Q: The target is UDP-N-acetylglucosamine kinase from Candidatus Curtissbacteria: MRQSLIILRGLPASGKSAIAKQLRNFNKKIVWLKVDNFKDFFGEGTEEQLIAANEAALSSLRDLLSRGYIVVMDGVFQDLSFVDQAVKIAKDVGIPAKVFELEISLDVAKKRDQDREGIKEGYREPIKDQVFNKIFKNVSSKVYPGAIKIDVETNSIEACSQIIRKHLND

The starting minibinder is: SNDTTPQLEVKLKYAKMFADALREKIRKLKEALDAKGGDSDELKSDIENNQYILMAAERYIAKLEQMLAEQAQ

Modelled complex:
Amino acid sequence: MRQSLIILRGLPASGKSAIAKQLRNFNKKIVWLKVDNFKDFFGEGTEEQLIAANEAALSSLRDLLSRGYIVVMDGVFQDLSFVDQAVKIAKDVGIPAKVFELEISLDVAKKRDQDREGIKEGYREPIKDQVFNKIFKNVSSKVYPGAIKIDVETNSIEACSQIIRKHLND
Amino acid sequence: SNDTTPQLEVKLKYAKMFADALREKIRKLKEALDAKGGDSDELKSDIENNQYILMAAERYIAKLEQMLAEQAQ
Repeated sequence: MRQSLIILRGLPASGKSAIAKQLRNFNKKIVWLKVDNFKDFFGEGTEEQLIAANEAALSSLRDLLSRGYIVVMDGVFQDLSFVDQAVKIAKDVGIPAKVFELEISLDVAKKRDQDREGIKEGYREPIKDQVFNKIFKNVSSKVYPGAIKIDVETNSIEACSQIIRKHLND
Repeated sequence: SNDTTPQLEVKLKYAKMFADALREKIRKLKEALDAKGGDSDELKSDIENNQYILMAAERYIAKLEQMLAEQAQ
């Protein structure tokens, strides 16, 4: 498996985390950077803290790629400028980047969100419909140029992992 | 880098906070793994993944400290 930056872009509950875990099970040189976790370290952060969280994610990416790791970076990425910055970092260190857009209908994503870990246990709330609709509009209205689309409604987590791995061996 | 001394100081402040948060997350994951008697491949994998990220964060902090020292000469 060639060293690469793998970017997983998609709605909440589109399977980004499960795919990243499956890829790590396949190859121990994969490090998973879940971008939304960097923001969570600061809680309800100020604009300055959110910028710092993004910088921490990008500096980690640069360091790990420079040391020979494969990096799976996942997020909703409503703003494609962050994806551009990550791809630029990979280019700067001479590592190919591949962007994967996980396609899922709004209704299926909402249903999967309601079934996520923590909902039944009571420590996680489903995303409110109004918020989810806005995220969907923002994500679906933009396509990263050259991104590879994966239908996560028809492909299992294992099948998604296999599709990604085949694209990294090209 | 084109960063000013104040910009580097802000980056360093938040890089240290981030590394501290990672250390706490790893500590909690290790506690959770110990509570299961070491019997969780998922928790072992999560600990390992966060350790790689922590090492990257620590190297970034060291780099920022070096840059600040160079600007102070």

All structures and binding effects here are computed, not measured.

What does p.Phe18Val/p.Asn49Arg do to the binder?

A: It brings a large predicted loss. Binder Phe18 rests against target Phe38 and Ala56, while binder Asn49 packs against target Arg24 and Trp32 and hydrogen-bonds to Arg24 and the Trp32 backbone. The mutant has no reliable binding position, and either substitution could be responsible.

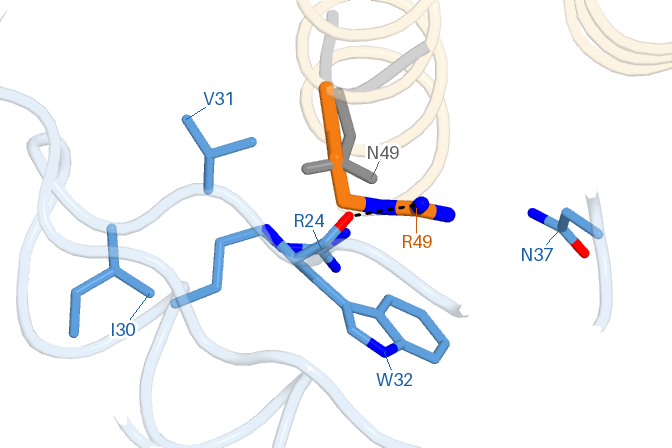
The p.Asn49Arg site near target Arg24 and Trp32, with the old side chain gray, the new one orange and target residues blue. In every panel, a dashed line is a polar contact in that particular model; a bond that most other predictions lack is treated as absent in the text.

Q: What about p.Asn49Lys alone?

A: Predicted binding is far weaker, again without a dependable pose. Lysine probably cannot reproduce the short amide's hydrogen bonds, and it brings positive charge toward target Arg24.

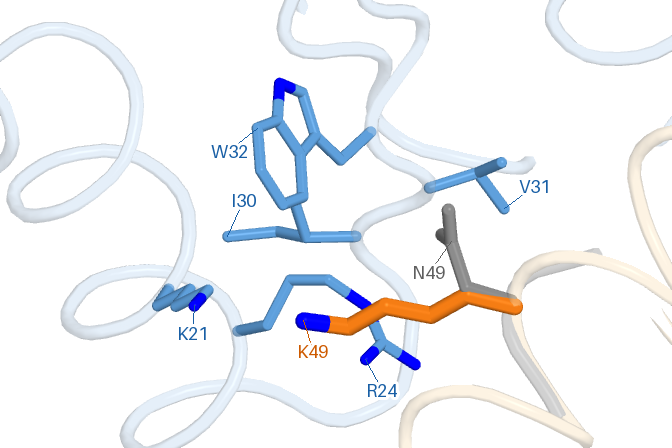
The p.Asn49Lys substitution, overlaid on the earlier pose, near target Arg24 and Trp32.

Q: How does p.Ala56Pro/p.Tyr60Gln fare?

A: Predicted binding is about the same. Proline keeps alanine's contacts with target Ser60, Asp63 and Leu64, and glutamine hydrogen-bonds to target Ser59, where tyrosine packs. Binder Tyr14 gains a hydrogen bond to target Glu48, while binder Lys11 loses its salt bridge to target Glu55. The starting design remains the running best.

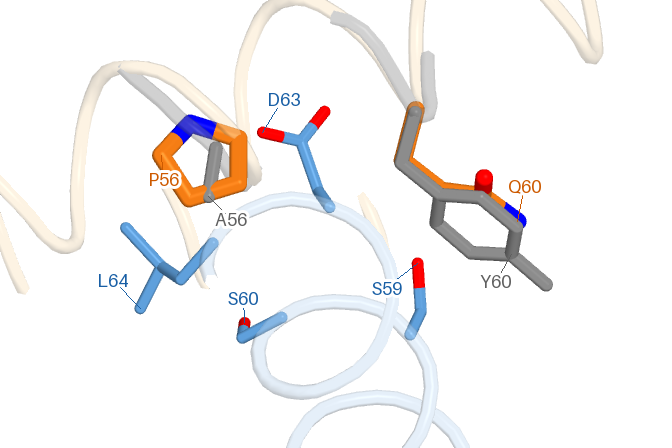
The p.Ala56Pro/p.Tyr60Gln substitutions beside target Ser59, Ser60, Asp63 and Leu64.

Q: And p.Ile61Val?

A: This is a predicted gain, and the mutant becomes the running best. Neither side chain at this second-helix position steadily touches the target. Elsewhere, binder Ile53 picks up target Val31, the Tyr14 bond to target Glu48 appears and the Lys11 bridge goes. Those last two shifts also occur in the previous mutant, so the contacts offer no clear explanation.

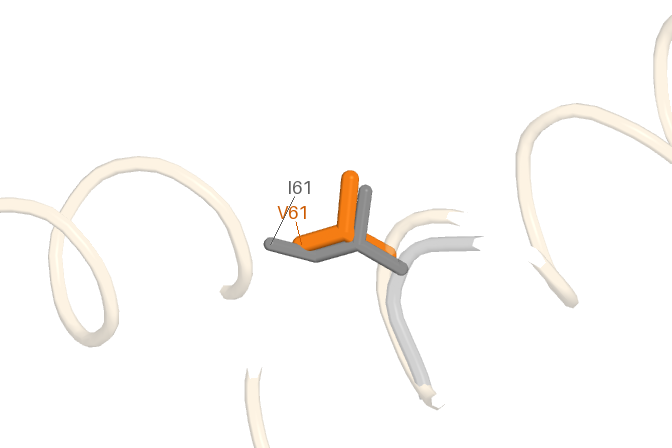
The p.Ile61Val site, with no target residue near enough to draw.

Q: With Val61 in place, what does p.Arg59His do?

A: It leaves predicted binding essentially unchanged and is not kept. Binder Arg59 forms a salt bridge with target Asp63 but lies near the like-charged target Arg67. Histidine hydrogen-bonds to Asp63 instead, so giving up both attraction and repulsion may even out.

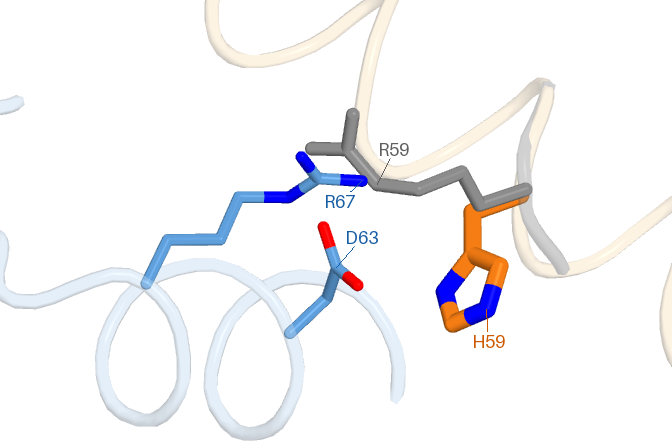
The p.Arg59His substitution facing target Asp63 and Arg67.

Q: What happens with p.Asn49Gly?

A: A large predicted loss follows. Glycine only grazes target Val31, and asparagine's contacts with target Arg24 and Trp32 vanish. Since an uncharged replacement also costs so much, those specific contacts probably matter, though glycine may loosen the helix too.

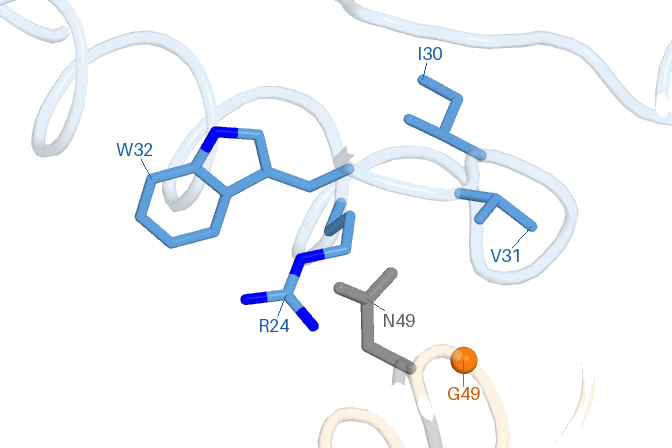
The p.Asn49Gly site beside target Arg24, Val31 and Trp32.

Q: And p.Ala56Gln?

A: Predicted binding is much weaker, with no trustworthy placement on the target. Binder Ala56 nestles against target Ser60, Asp63 and Leu64. That space apparently accommodates compact alanine or proline, but not a longer polar side chain.

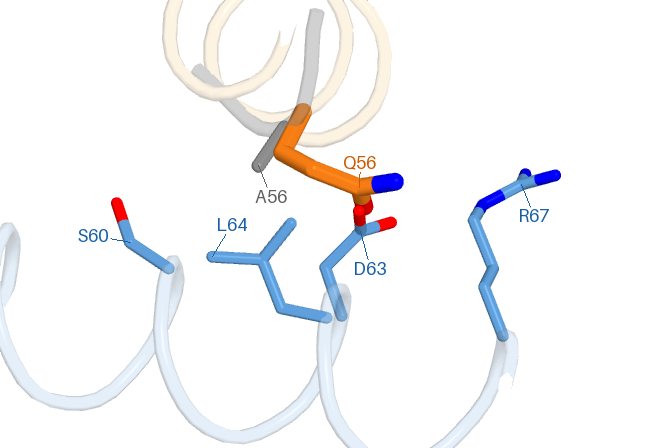
The p.Ala56Gln substitution, overlaid on the earlier pose, near target Ser60, Asp63 and Leu64.

Q: What comes of p.Phe18Arg/p.Asn49Trp?

A: The predicted loss is large, and no convincing pose emerges. In the running best, binder Phe18 lies among target Phe38, Phe41, Phe42, Ala52, Ala53 and Ala56, a nonpolar patch unlikely to welcome a charge. But losing Asn49 could account for the result by itself.

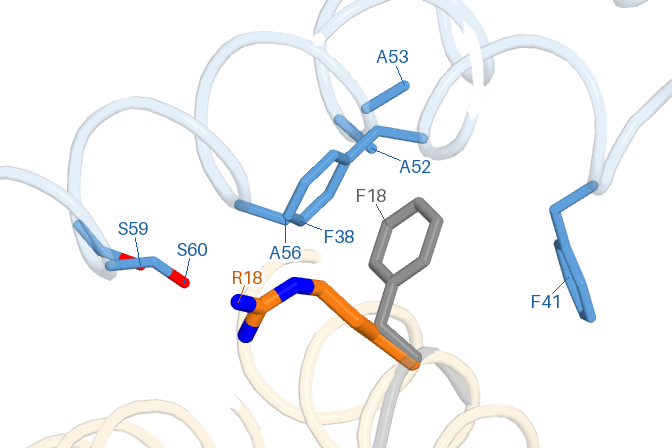
The p.Phe18Arg substitution, overlaid on the earlier pose, near target Phe38, Phe41 and Ala56.

Q: What about p.Ser45Ala?

A: Predicted binding holds roughly steady, and the running best stays. Binder Ser45 hydrogen-bonds to target Arg24, which alanine only brushes. Binder Asn49 also loses its bond to Arg24, but binder Asp46 gains a salt bridge to it, perhaps compensating.

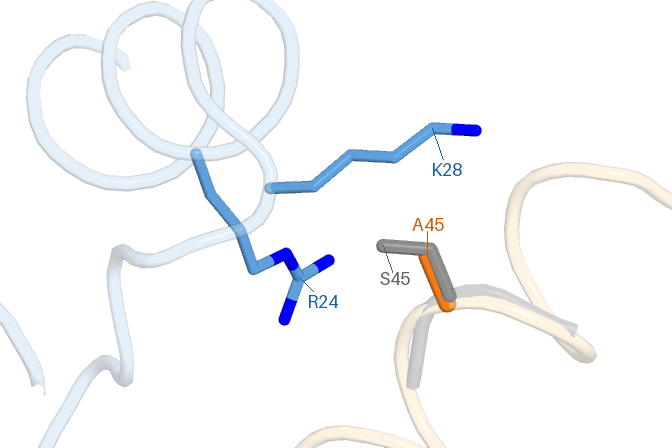
The p.Ser45Ala site near target Arg24 and Lys28.

Q: And p.Tyr14Ala/p.Ser45Tyr?

A: Predicted binding is weaker. Binder Tyr14 touches target Phe42, Glu48, Gln49 and Ala52, whereas alanine reaches only Ala52. The new Tyr45 keeps a backbone hydrogen bond to target Arg24 and adds a bond to target Lys28, while binder Asn49 loses touch with Arg24. Reduced packing at position 14 is a plausible cause, but the two effects cannot be separated.

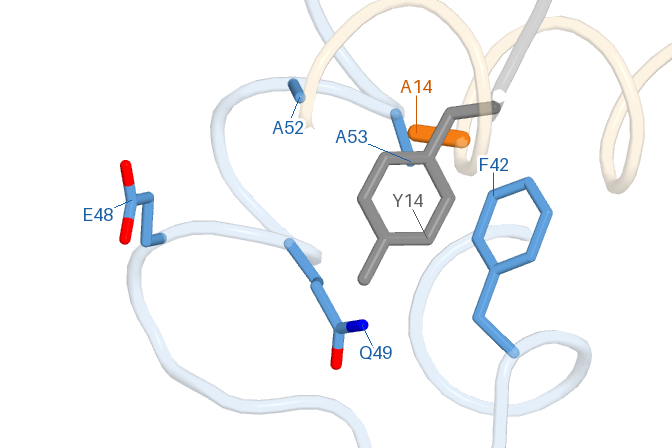
The p.Tyr14Ala site near target Phe42, Glu48, Gln49 and Ala52.

Q: What does p.Phe18His/p.Tyr52Lys do?

A: It gives a predicted gain, and both substitutions join Val61 in the running best. Histidine keeps only target Phe38 and Phe41 among phenylalanine's partners. Lysine retains tyrosine's packing against target Val31 and Tyr69 and adds a hydrogen bond to the target Lys28 backbone. Binder Tyr14 leaves target Glu48 and takes over much of the nonpolar patch, and binder Lys11 regains its bridge to target Glu55. The new bond or the repacking may help, but neither substitution can be credited alone.

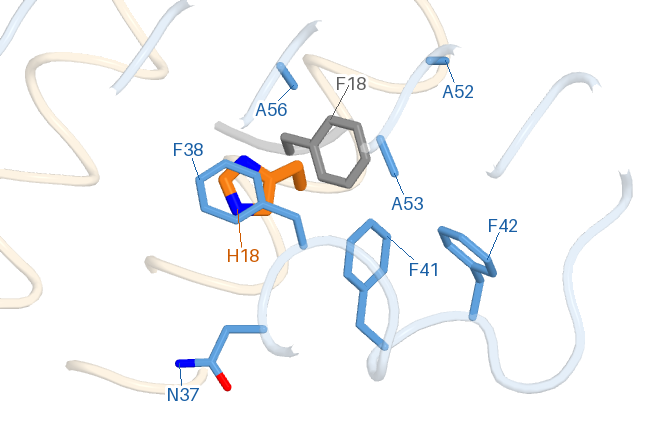
The p.Phe18His site near target Phe38, Phe41 and Phe42.

Q: From there, what about p.Glu42Asp?

A: There is no real change in predicted binding, so Glu42 stays. The shorter aspartate loses the salt bridge to target Lys21, which suggests that the bridge contributes little.

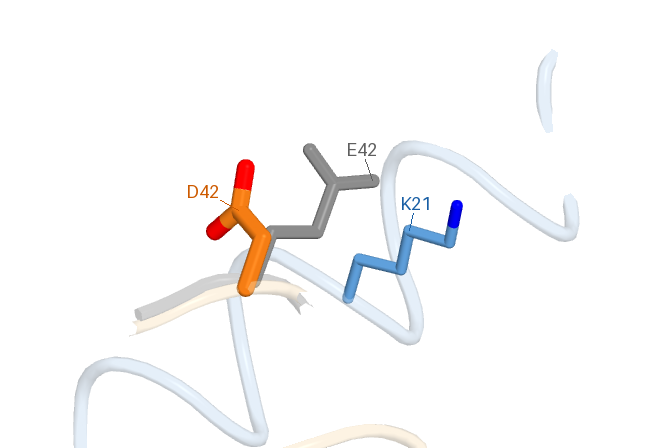
The p.Glu42Asp substitution near target Lys21.

Q: How does p.Tyr14Leu compare?

A: Predicted binding is similar, and the running best stands. Binder Tyr14 now hydrogen-bonds to the target Phe38 backbone and packs against target Phe41, Phe42, Ala52, Ala53 and Ala56. Leucine touches just target Phe42 and Gln49. Some hydrophobic bulk may suffice, though the contacts do not explain why losing so many costs so little.

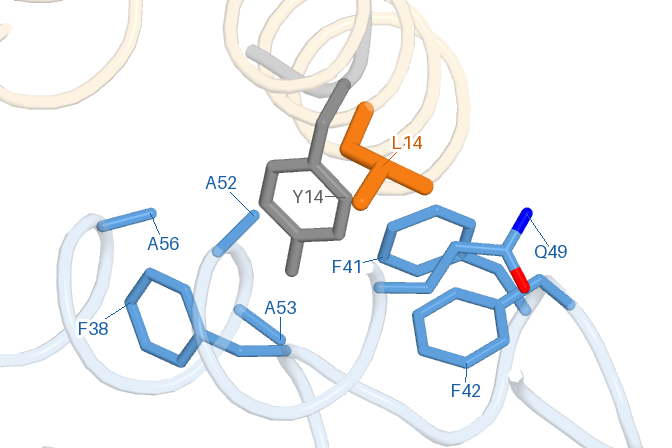
The p.Tyr14Leu site near target Phe38, Phe42 and Gln49.

Q: And p.Asn49Trp/p.Arg59Glu?

A: Predicted binding is far weaker, and the mutant finds no reliable pose. Bulky tryptophan probably disrupts asparagine's fit against target Arg24 and Trp32, while glutamate would bring like charge toward target Asp63. Earlier mutants make position 49 the likelier cause, without clearing glutamate.

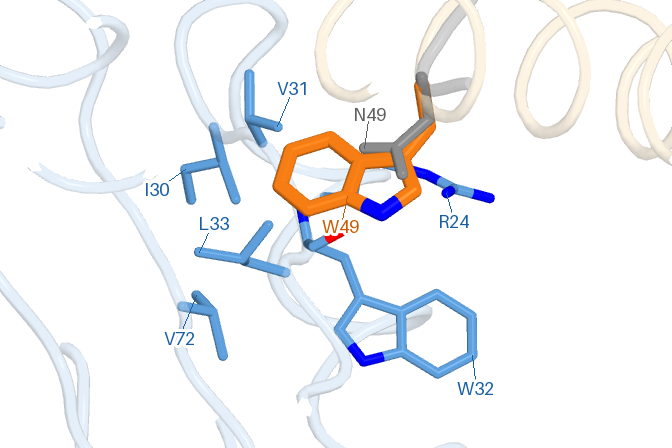
The p.Asn49Trp substitution, overlaid on the earlier pose, near target Arg24 and Trp32.

Q: What does p.Arg59Tyr do?

A: It produces no appreciable predicted gain or loss and is not kept. Tyrosine packs against target Asp63 in place of the salt bridge, and binder Met55 picks up target Arg67. As with histidine, positive charge appears dispensable here.

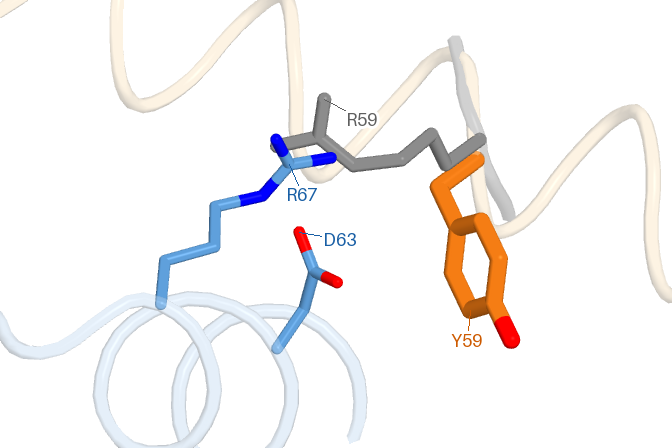
The p.Arg59Tyr substitution facing target Asp63 and Arg67.

Q: Which design is best overall?

A: The one carrying p.Phe18His/p.Tyr52Lys/p.Ile61Val, with far stronger predicted binding than the start: SNDTTPQLEVKLKYAKMHADALREKIRKLKEALDAKGGDSDELKSDIENNQKILMAAERYVAKLEQMLAEQAQ

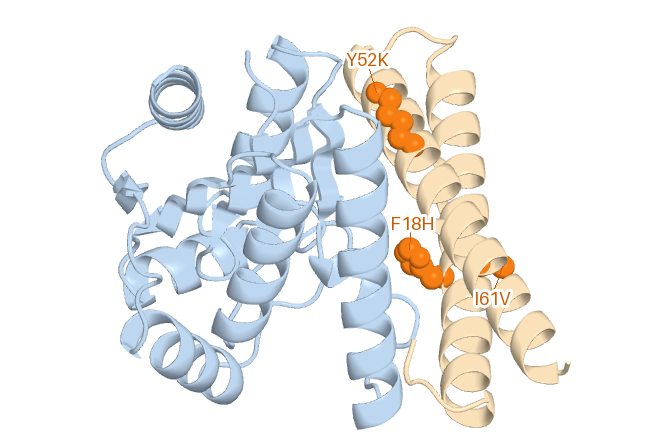
The final complex, with the target pale blue, the binder pale orange and the side chains that differ from the start as orange spheres.

Q: What does this target want from a binder?

A: The predictions favor asparagine at binder position 49, bonded to the target Trp32 backbone, and a compact residue at binder position 56, against target Ser60, Asp63 and Leu64. They favor covering the patch around target Phe38, Phe41 and Phe42 with a sizeable hydrophobic residue at binder position 14 and a ring at 18. His18 is favored together with Lys52, which lies along target Val31 and Tyr69, and Val61 helps without touching the target.

Binder positions 42, 45, 59 and 60 tolerate some change. The predictions argue against replacing Asn49, placing a long side chain at 56 and, less certainly, shrinking position 14 to alanine.